# Editing a nanobody against a Chthoniobacterales response regulator

The target was a response regulator transcription factor from a Chthoniobacterales bacterium, possibly a single domain of it.

Target sequence: MRVLIADDERAFATTFADLLRSCGHEVVDVVFSGLDAIRSYHRHRPDVVLMDFNMARLNGLTACRNILSSDPAGRIIFLTGVSNAADLDPLLSGAIASLRKPIKVQELEDVLRNLQGGPAAPAQADGK

Starting nanobody, numbered sequentially like the target: EVQLVESGGGLVQAGGSLRLSCVASGITFGDDALAWYRQPPGNERDWVATIWKGRENYADSVKGRFTVSRDNAKNTLYLQMNSLEPEDTATYYCWDFDNRIWGQGTLVTVSS

Folding the sequences together gives this model.
Amino acid sequence: MRVLIADDERAFATTFADLLRSCGHEVVDVVFSGLDAIRSYHRHRPDVVLMDFNMARLNGLTACRNILSSDPAGRIIFLTGVSNAADLDPLLSGAIASLRKPIKVQELEDVLRNLQGGPAAPAQADGK
Amino acid sequence: EVQLVESGGGLVQAGGSLRLSCVASGITFGDDALAWYRQPPGNERDWVATIWKGRENYADSVKGRFTVSRDNAKNTLYLQMNSLEPEDTATYYCWDFDNRIWGQGTLVTVSS
Repeated sequence: MRVLIADDERAFATTFADLLRSCGHEVVDVVFSGLDAIRSYHRHRPDVVLMDFNMARLNGLTACRNILSSDPAGRIIFLTGVSNAADLDPLLSGAIASLRKPIKVQELEDVLRNLQGGPAAPAQADGK
Repeated sequence: EVQLVESGGGLVQAGGSLRLSCVASGITFGDDALAWYRQPPGNERDWVATIWKGRENYADSVKGRFTVSRDNAKNTLYLQMNSLEPEDTATYYCWDFDNRIWGQGTLVTVSS
């Protein structure tokens, strides 16, 4: 899966990119602001954006809404270290999911696999 | 309360070997994704190796020389470093992706 990561904590963003690459995903860009997330989205057209909710200058919610206004089919997953707020609601934000930090690696991988058309297990049910 | 503690660093001649250990307390590694990173003096932290669910991945600069492994019974992550080169000189850090915690680091110095 082609992934864009947007998080203004550089150490987290780069380690998270390393994790996704180790799991077989392509990280098309790592950006550190909501503005750069918008620009990078249009340049790279990723399959999914992992977006930190609490970014300085332009927060993740604002970046999410800007991306979805130009590409309603965009898929955005928020990463949040704060308590649930109404702004995290998919009906209000348009994001397809949110994950609470610290992120469980299996939970993230399950979400990403479901975006790729679900788990491989149904294909294995035919294993005669 | 949660702590990762690296050990096994030190001074070694080029061509030598070291084995680093990272022991967790306050958590159990279990199925967590774990990694080694290194920070050369005056430089940014670089990814070295990741282990998750028996899958190992390595930075190109260390492939064939370094081996990451884990022993869940000892709650320990290992890095076997062989054929060390002066450019391997760095502080090595243990990282738990699931718990988002760094170790304190262990210094490796490779002399020519």

Every structure and binding effect described here was predicted by computation, not measured.

## R55G/F97W

This pair of edits was computed to be favorable relative to the starting design. Position 55, in the binder's CDR2, had no steady target contact as either arginine or glycine. In CDR3, F97 had rested against target T15 and L19. The larger W97 kept these, reached F12 and F16, and hydrogen-bonded to the backbone of I103. Elsewhere, the backbone of binder D98 gained a hydrogen bond to target K104, while binder W52 and K53 lost touch with target Q106.

Tryptophan's broad ring and NH donor plausibly suited this largely hydrophobic patch, although the mutant did not separate the two edits. It became the current lead.

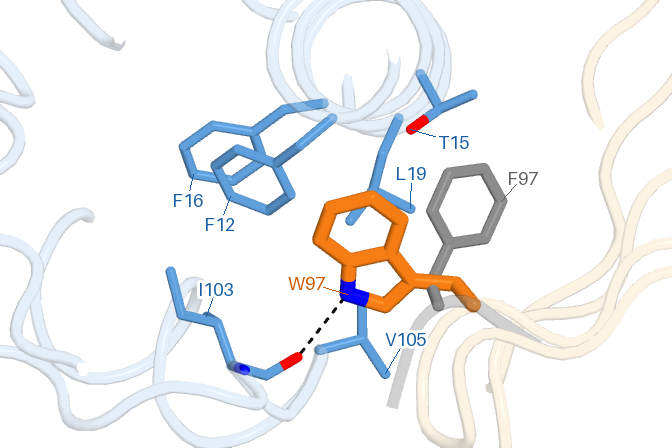
F97W is shown with the old side chain in gray, the new one in orange, and target F12, T15, F16, L19, I103 and V105 in blue. In every panel, a dashed line is a polar contact in that particular model; the description keeps to bonds found in a majority of the models.

## W95L

Leucine at CDR3 position 95 was computed to be favorable. Both side chains lay against target T15, and the contact changes came at nearby W97, which gained a hydrogen bond to T15 and traded its bond to the target's I103 backbone for packing against that residue. A smaller neighbor may have let the ring settle differently. W95L was carried into the current lead.

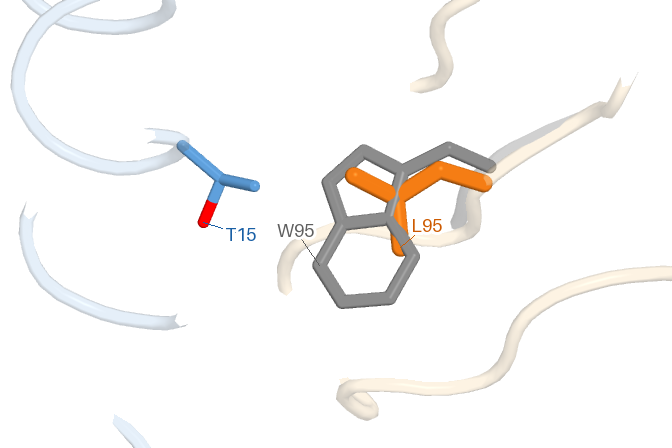
W95L is shown beside target T15.

## W97Q

The computed effect of W97Q was strongly unfavorable. Glutamine still hydrogen-bonded to target T15 and touched T15 and L19, but it gave up F12, F16 and I103. Binder T50 also lost a hydrogen bond to target S22. Polar bonding apparently could not replace the ring's wide nonpolar surface, and W97 stayed.

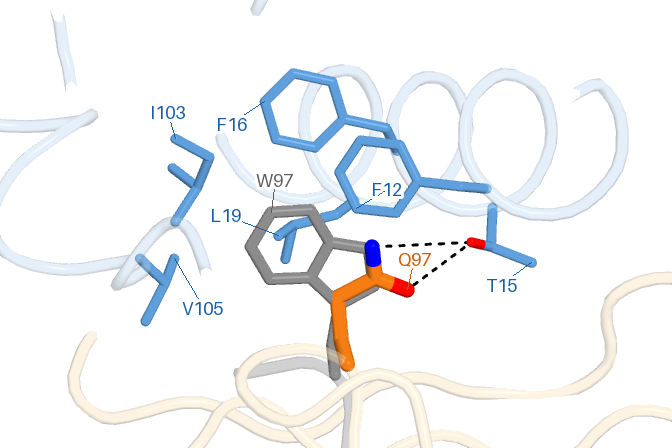
W97Q is shown with target F12, T15, F16, L19, I103 and V105.

## W97I

Isoleucine at the same position was also computed to be very unfavorable. The mutant could not be placed reliably on the target, so there were no new contacts to interpret. Isoleucine is hydrophobic but short and branched, and probably could not span the patch that tryptophan covered.

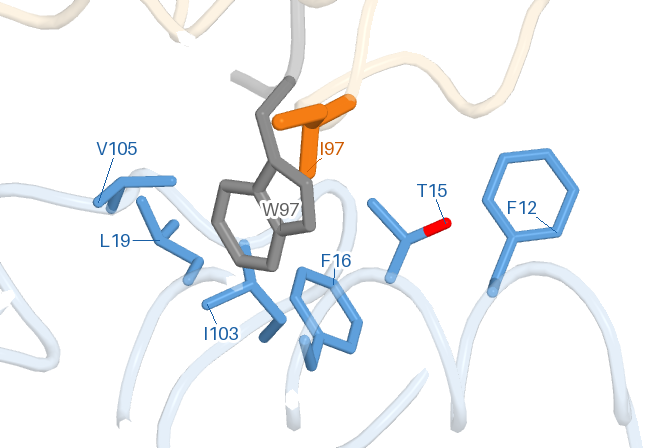
W97I is shown with target F12, T15, F16, L19, I103 and V105.

## R100E

Reversing the charge at CDR3 position 100 was computed to be roughly neutral. Arginine had lain against target F12 and P102, whereas glutamate touched only P102. Binder W97 lost its F12 contact and a hydrogen bond to T15, and W52 lost target V105. These losses did not account for the unchanged outcome, which suggested that a positive charge was dispensable here. The current lead kept R100.

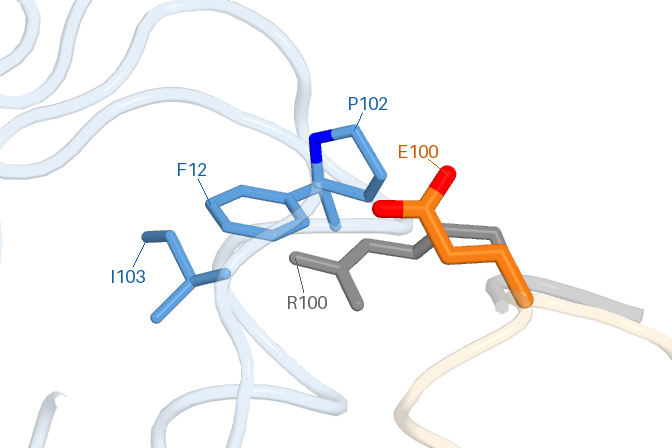
R100E is shown with target F12, P102 and I103.

## W97F

Restoring the original phenylalanine was computed to be unfavorable. F97 reached only target T15 and L19, without tryptophan's hydrogen bonds, and binder D98 lost its bond to the backbone of target V105. This single reversal showed that tryptophan had a predicted benefit of its own, so it was retained. Phenylalanine cost less than glutamine or isoleucine, consistent with a preference for a large aromatic surface.

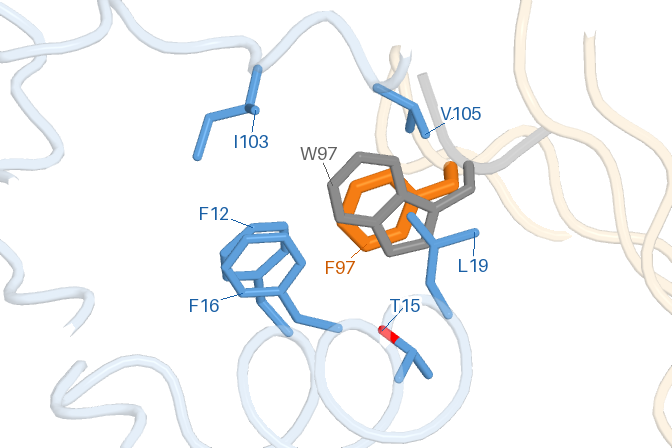
W97F is shown with target F12, T15, F16, L19, I103 and V105.

## T50I

In CDR2, T50I was computed to be highly unfavorable. Threonine had sat against target S22 and hydrogen-bonded to it. Isoleucine, which has no hydroxyl, touched L19 instead, and binder W97 lost target F12. The missing bond and the extra bulk may both have contributed, and the edit was dropped.

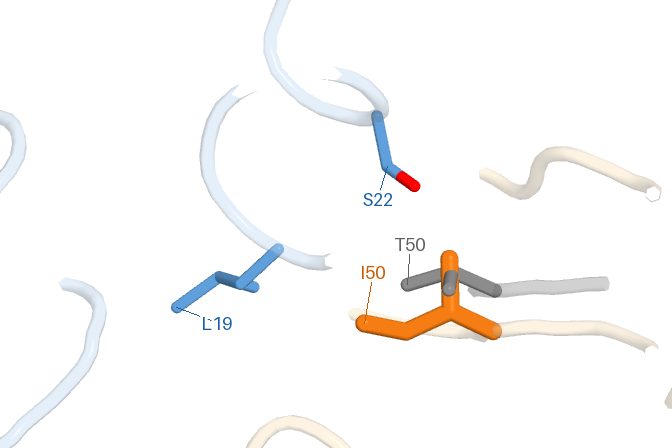
T50I is shown with target L19 and S22.

## W97D

Aspartate at position 97 was computed to be severely unfavorable, and no dependable arrangement of the complex emerged. The edit removed the ring that had covered target F12, F16 and L19. A short, charged side chain would probably pay a heavy price for shedding water against such nonpolar residues.

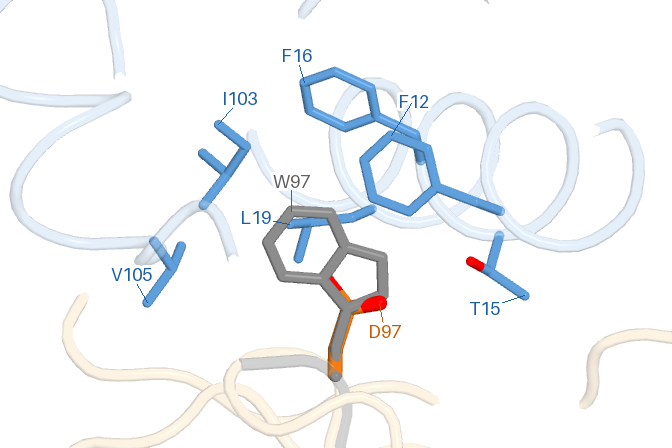
W97D is laid onto the earlier design's pose, with target F12, T15, F16, L19, I103 and V105.

## D32L

A large unfavorable effect was computed for D32L in CDR1. Aspartate had only grazed target V105, and leucine made no lasting contact. Binder W52 lost target E109 and gained S22, while V105 packed against binder W97 in place of D98. The direct contacts did not explain so large a penalty, although D32 may have helped shape the binding loops. It was kept.

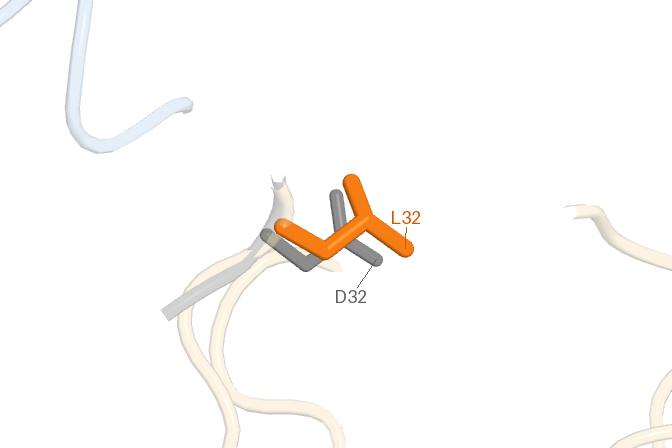
D32L is shown with no target residue close enough to be drawn.

## D98K

This charge reversal in CDR3 was computed to be strongly unfavorable. D98 had nestled against target K104 and V105, bonding to K104 through its own backbone and also to the backbone of V105. Lysine lost all of this and touched only P102. It cannot accept a hydrogen bond as a carboxylate does, and its charge may have been unwelcome near K104. D98 stayed.

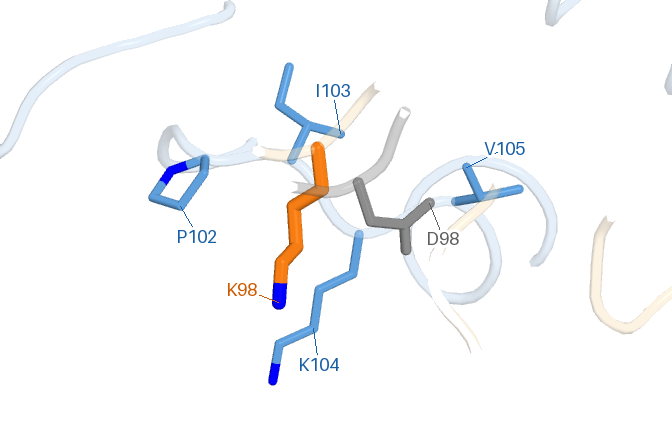
D98K is shown with target P102, I103, K104 and V105.

## W52Y/E56I

Together, these CDR2 edits were computed to be unfavorable. W52 had spanned target C23, V105 and E109, whereas tyrosine kept C23, picked up S22 and lost the other two. Position 56 stayed clear of the target before and after. The smaller ring's reduced reach was a plausible cause, but E56I could not be excluded. Neither edit was adopted.

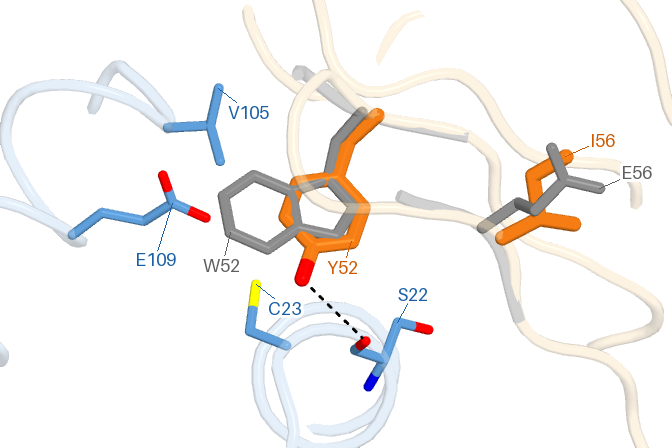
W52Y/E56I is shown with target S22, C23, V105 and E109.

## W52K

Lysine at position 52 was likewise computed to be unfavorable. It retained target C23 and formed a salt bridge with E109, but lost V105, and binder W97 lost a hydrogen bond to target T15. A salt bridge competes with water, and this one seemingly did not repay the loss of a broad ring. The current lead was unchanged.

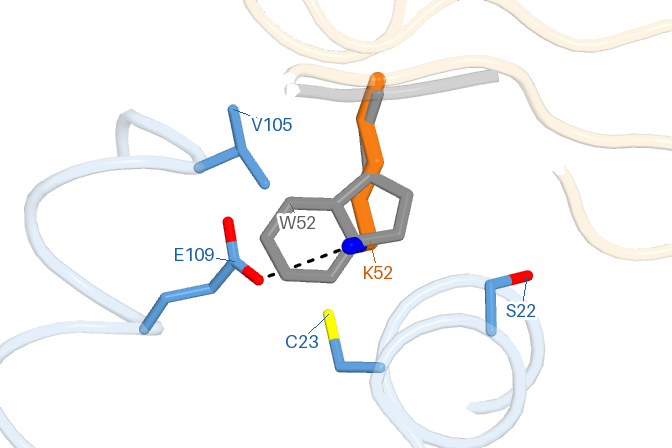
W52K is shown with target S22, C23, V105 and E109.

## D98S

The computed result for D98S was unfavorable, though less so than for lysine. Serine merely brushed target P102 and I103, and the packing and hydrogen bonds at K104 and V105 disappeared. Because a small, neutral residue also fell short, avoiding positive charge was evidently not enough. Aspartate's own bonding to this target segment probably mattered, and it was retained.

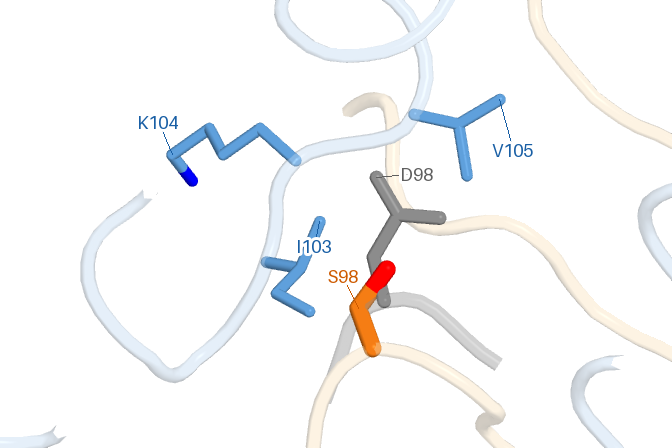
D98S is shown with target I103, K104 and V105.

## A33G/L95R

This double mutant was computed to be very unfavorable and yielded no trustworthy binding geometry. A33, in CDR1, had touched target V105, and L95 had touched target T15. Glycine removed a methyl group and added flexibility, while arginine put a long, charged chain near W97. Either could have been responsible, and both were discarded.

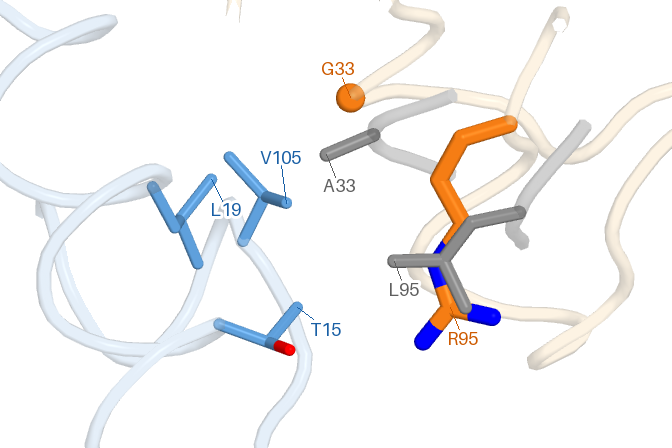
A33G/L95R is shown with target T15, L19 and V105.

## R100I

Isoleucine at position 100 was computed to be unfavorable. It only skimmed target F12 and P102, where arginine had packed. Binder L95 also lost target T15, and W97 lost a hydrogen bond to T15 and its packing on I103. Hydrophobicity alone was apparently insufficient, perhaps because the branched side chain fitted the surface poorly. The edit was set aside.

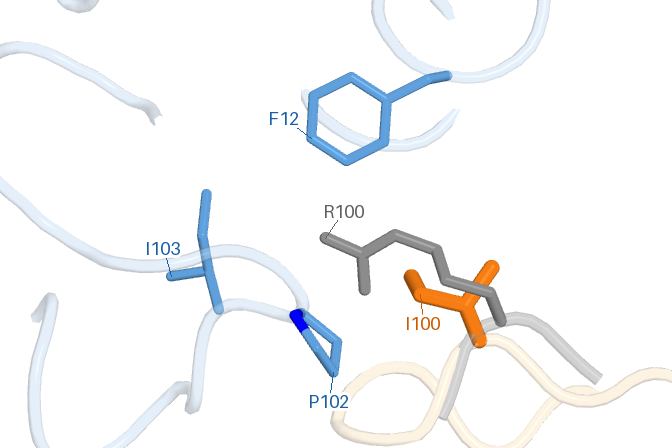
R100I is shown with target F12, P102 and I103.

## R100Y

Tyrosine at position 100 was computed to be favorable. It kept target F12 and exchanged P102 for T15, while binder W97 regained its hydrogen bond to the backbone of target I103. L95 and W97 lost the same contacts as with isoleucine, so those losses could not by themselves explain either outcome. A flat ring may have fitted against F12 and T15 better than arginine, glutamate or isoleucine did. This mutant became the current lead.

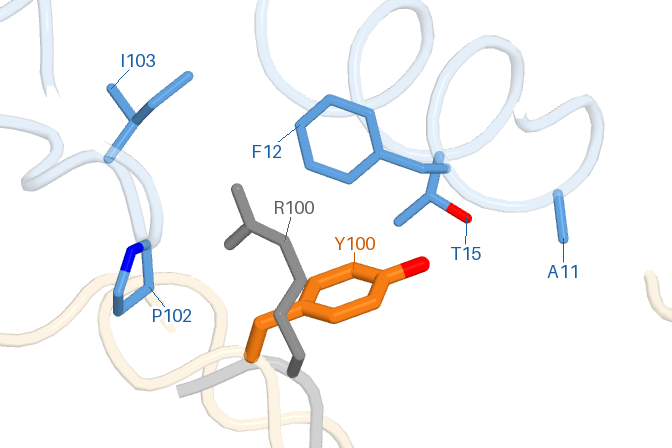
R100Y is shown with target A11, F12, T15, P102 and I103.

## The resulting design

The best design overall carried R55G/W95L/F97W/R100Y. It was computed to be far more favorable than the start, with a confidently predicted interface.

Its sequence: EVQLVESGGGLVQAGGSLRLSCVASGITFGDDALAWYRQPPGNERDWVATIWKGGENYADSVKGRFTVSRDNAKNTLYLQMNSLEPEDTATYYCLDWDNYIWGQGTLVTVSS

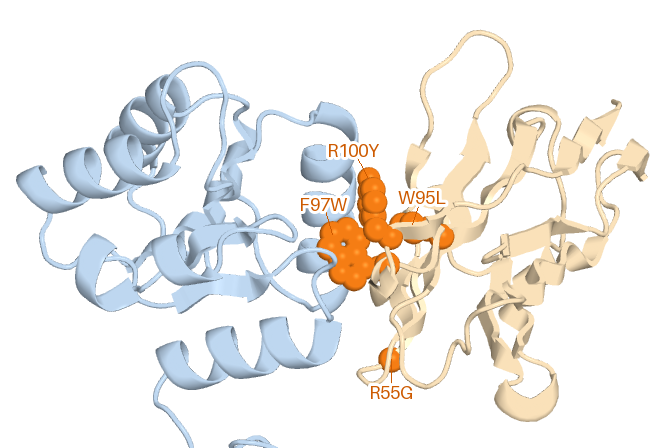
The whole final complex is shown with the target in pale blue, the binder in pale orange, and the side chains that differ from the start as orange spheres.

## What this target wants from a binder

The predictions favored broad aromatic side chains on the target helix bearing F12, T15, F16 and L19. Binder W97 was central, covering all of these and bonding to the I103 backbone, and every smaller replacement fared worse. Beside it, position 100 did best with tyrosine, and position 95 preferred leucine to tryptophan. Binder W52 supplied another wide ring across target C23, V105 and E109.

The favored polar residues were short and precisely placed: binder D98 against target K104 and V105, and binder T50 at target S22. Framework Y37 and W47 met target D18, and framework W102 met T15, but these positions were never varied.

The predictions argued against shrinking or charging position 97, replacing D98 with lysine or serine, putting isoleucine at 50 or 100, and trading the ring at 52 for a salt bridge. They also favored keeping D32, a reminder that a residue with little direct contact can still matter.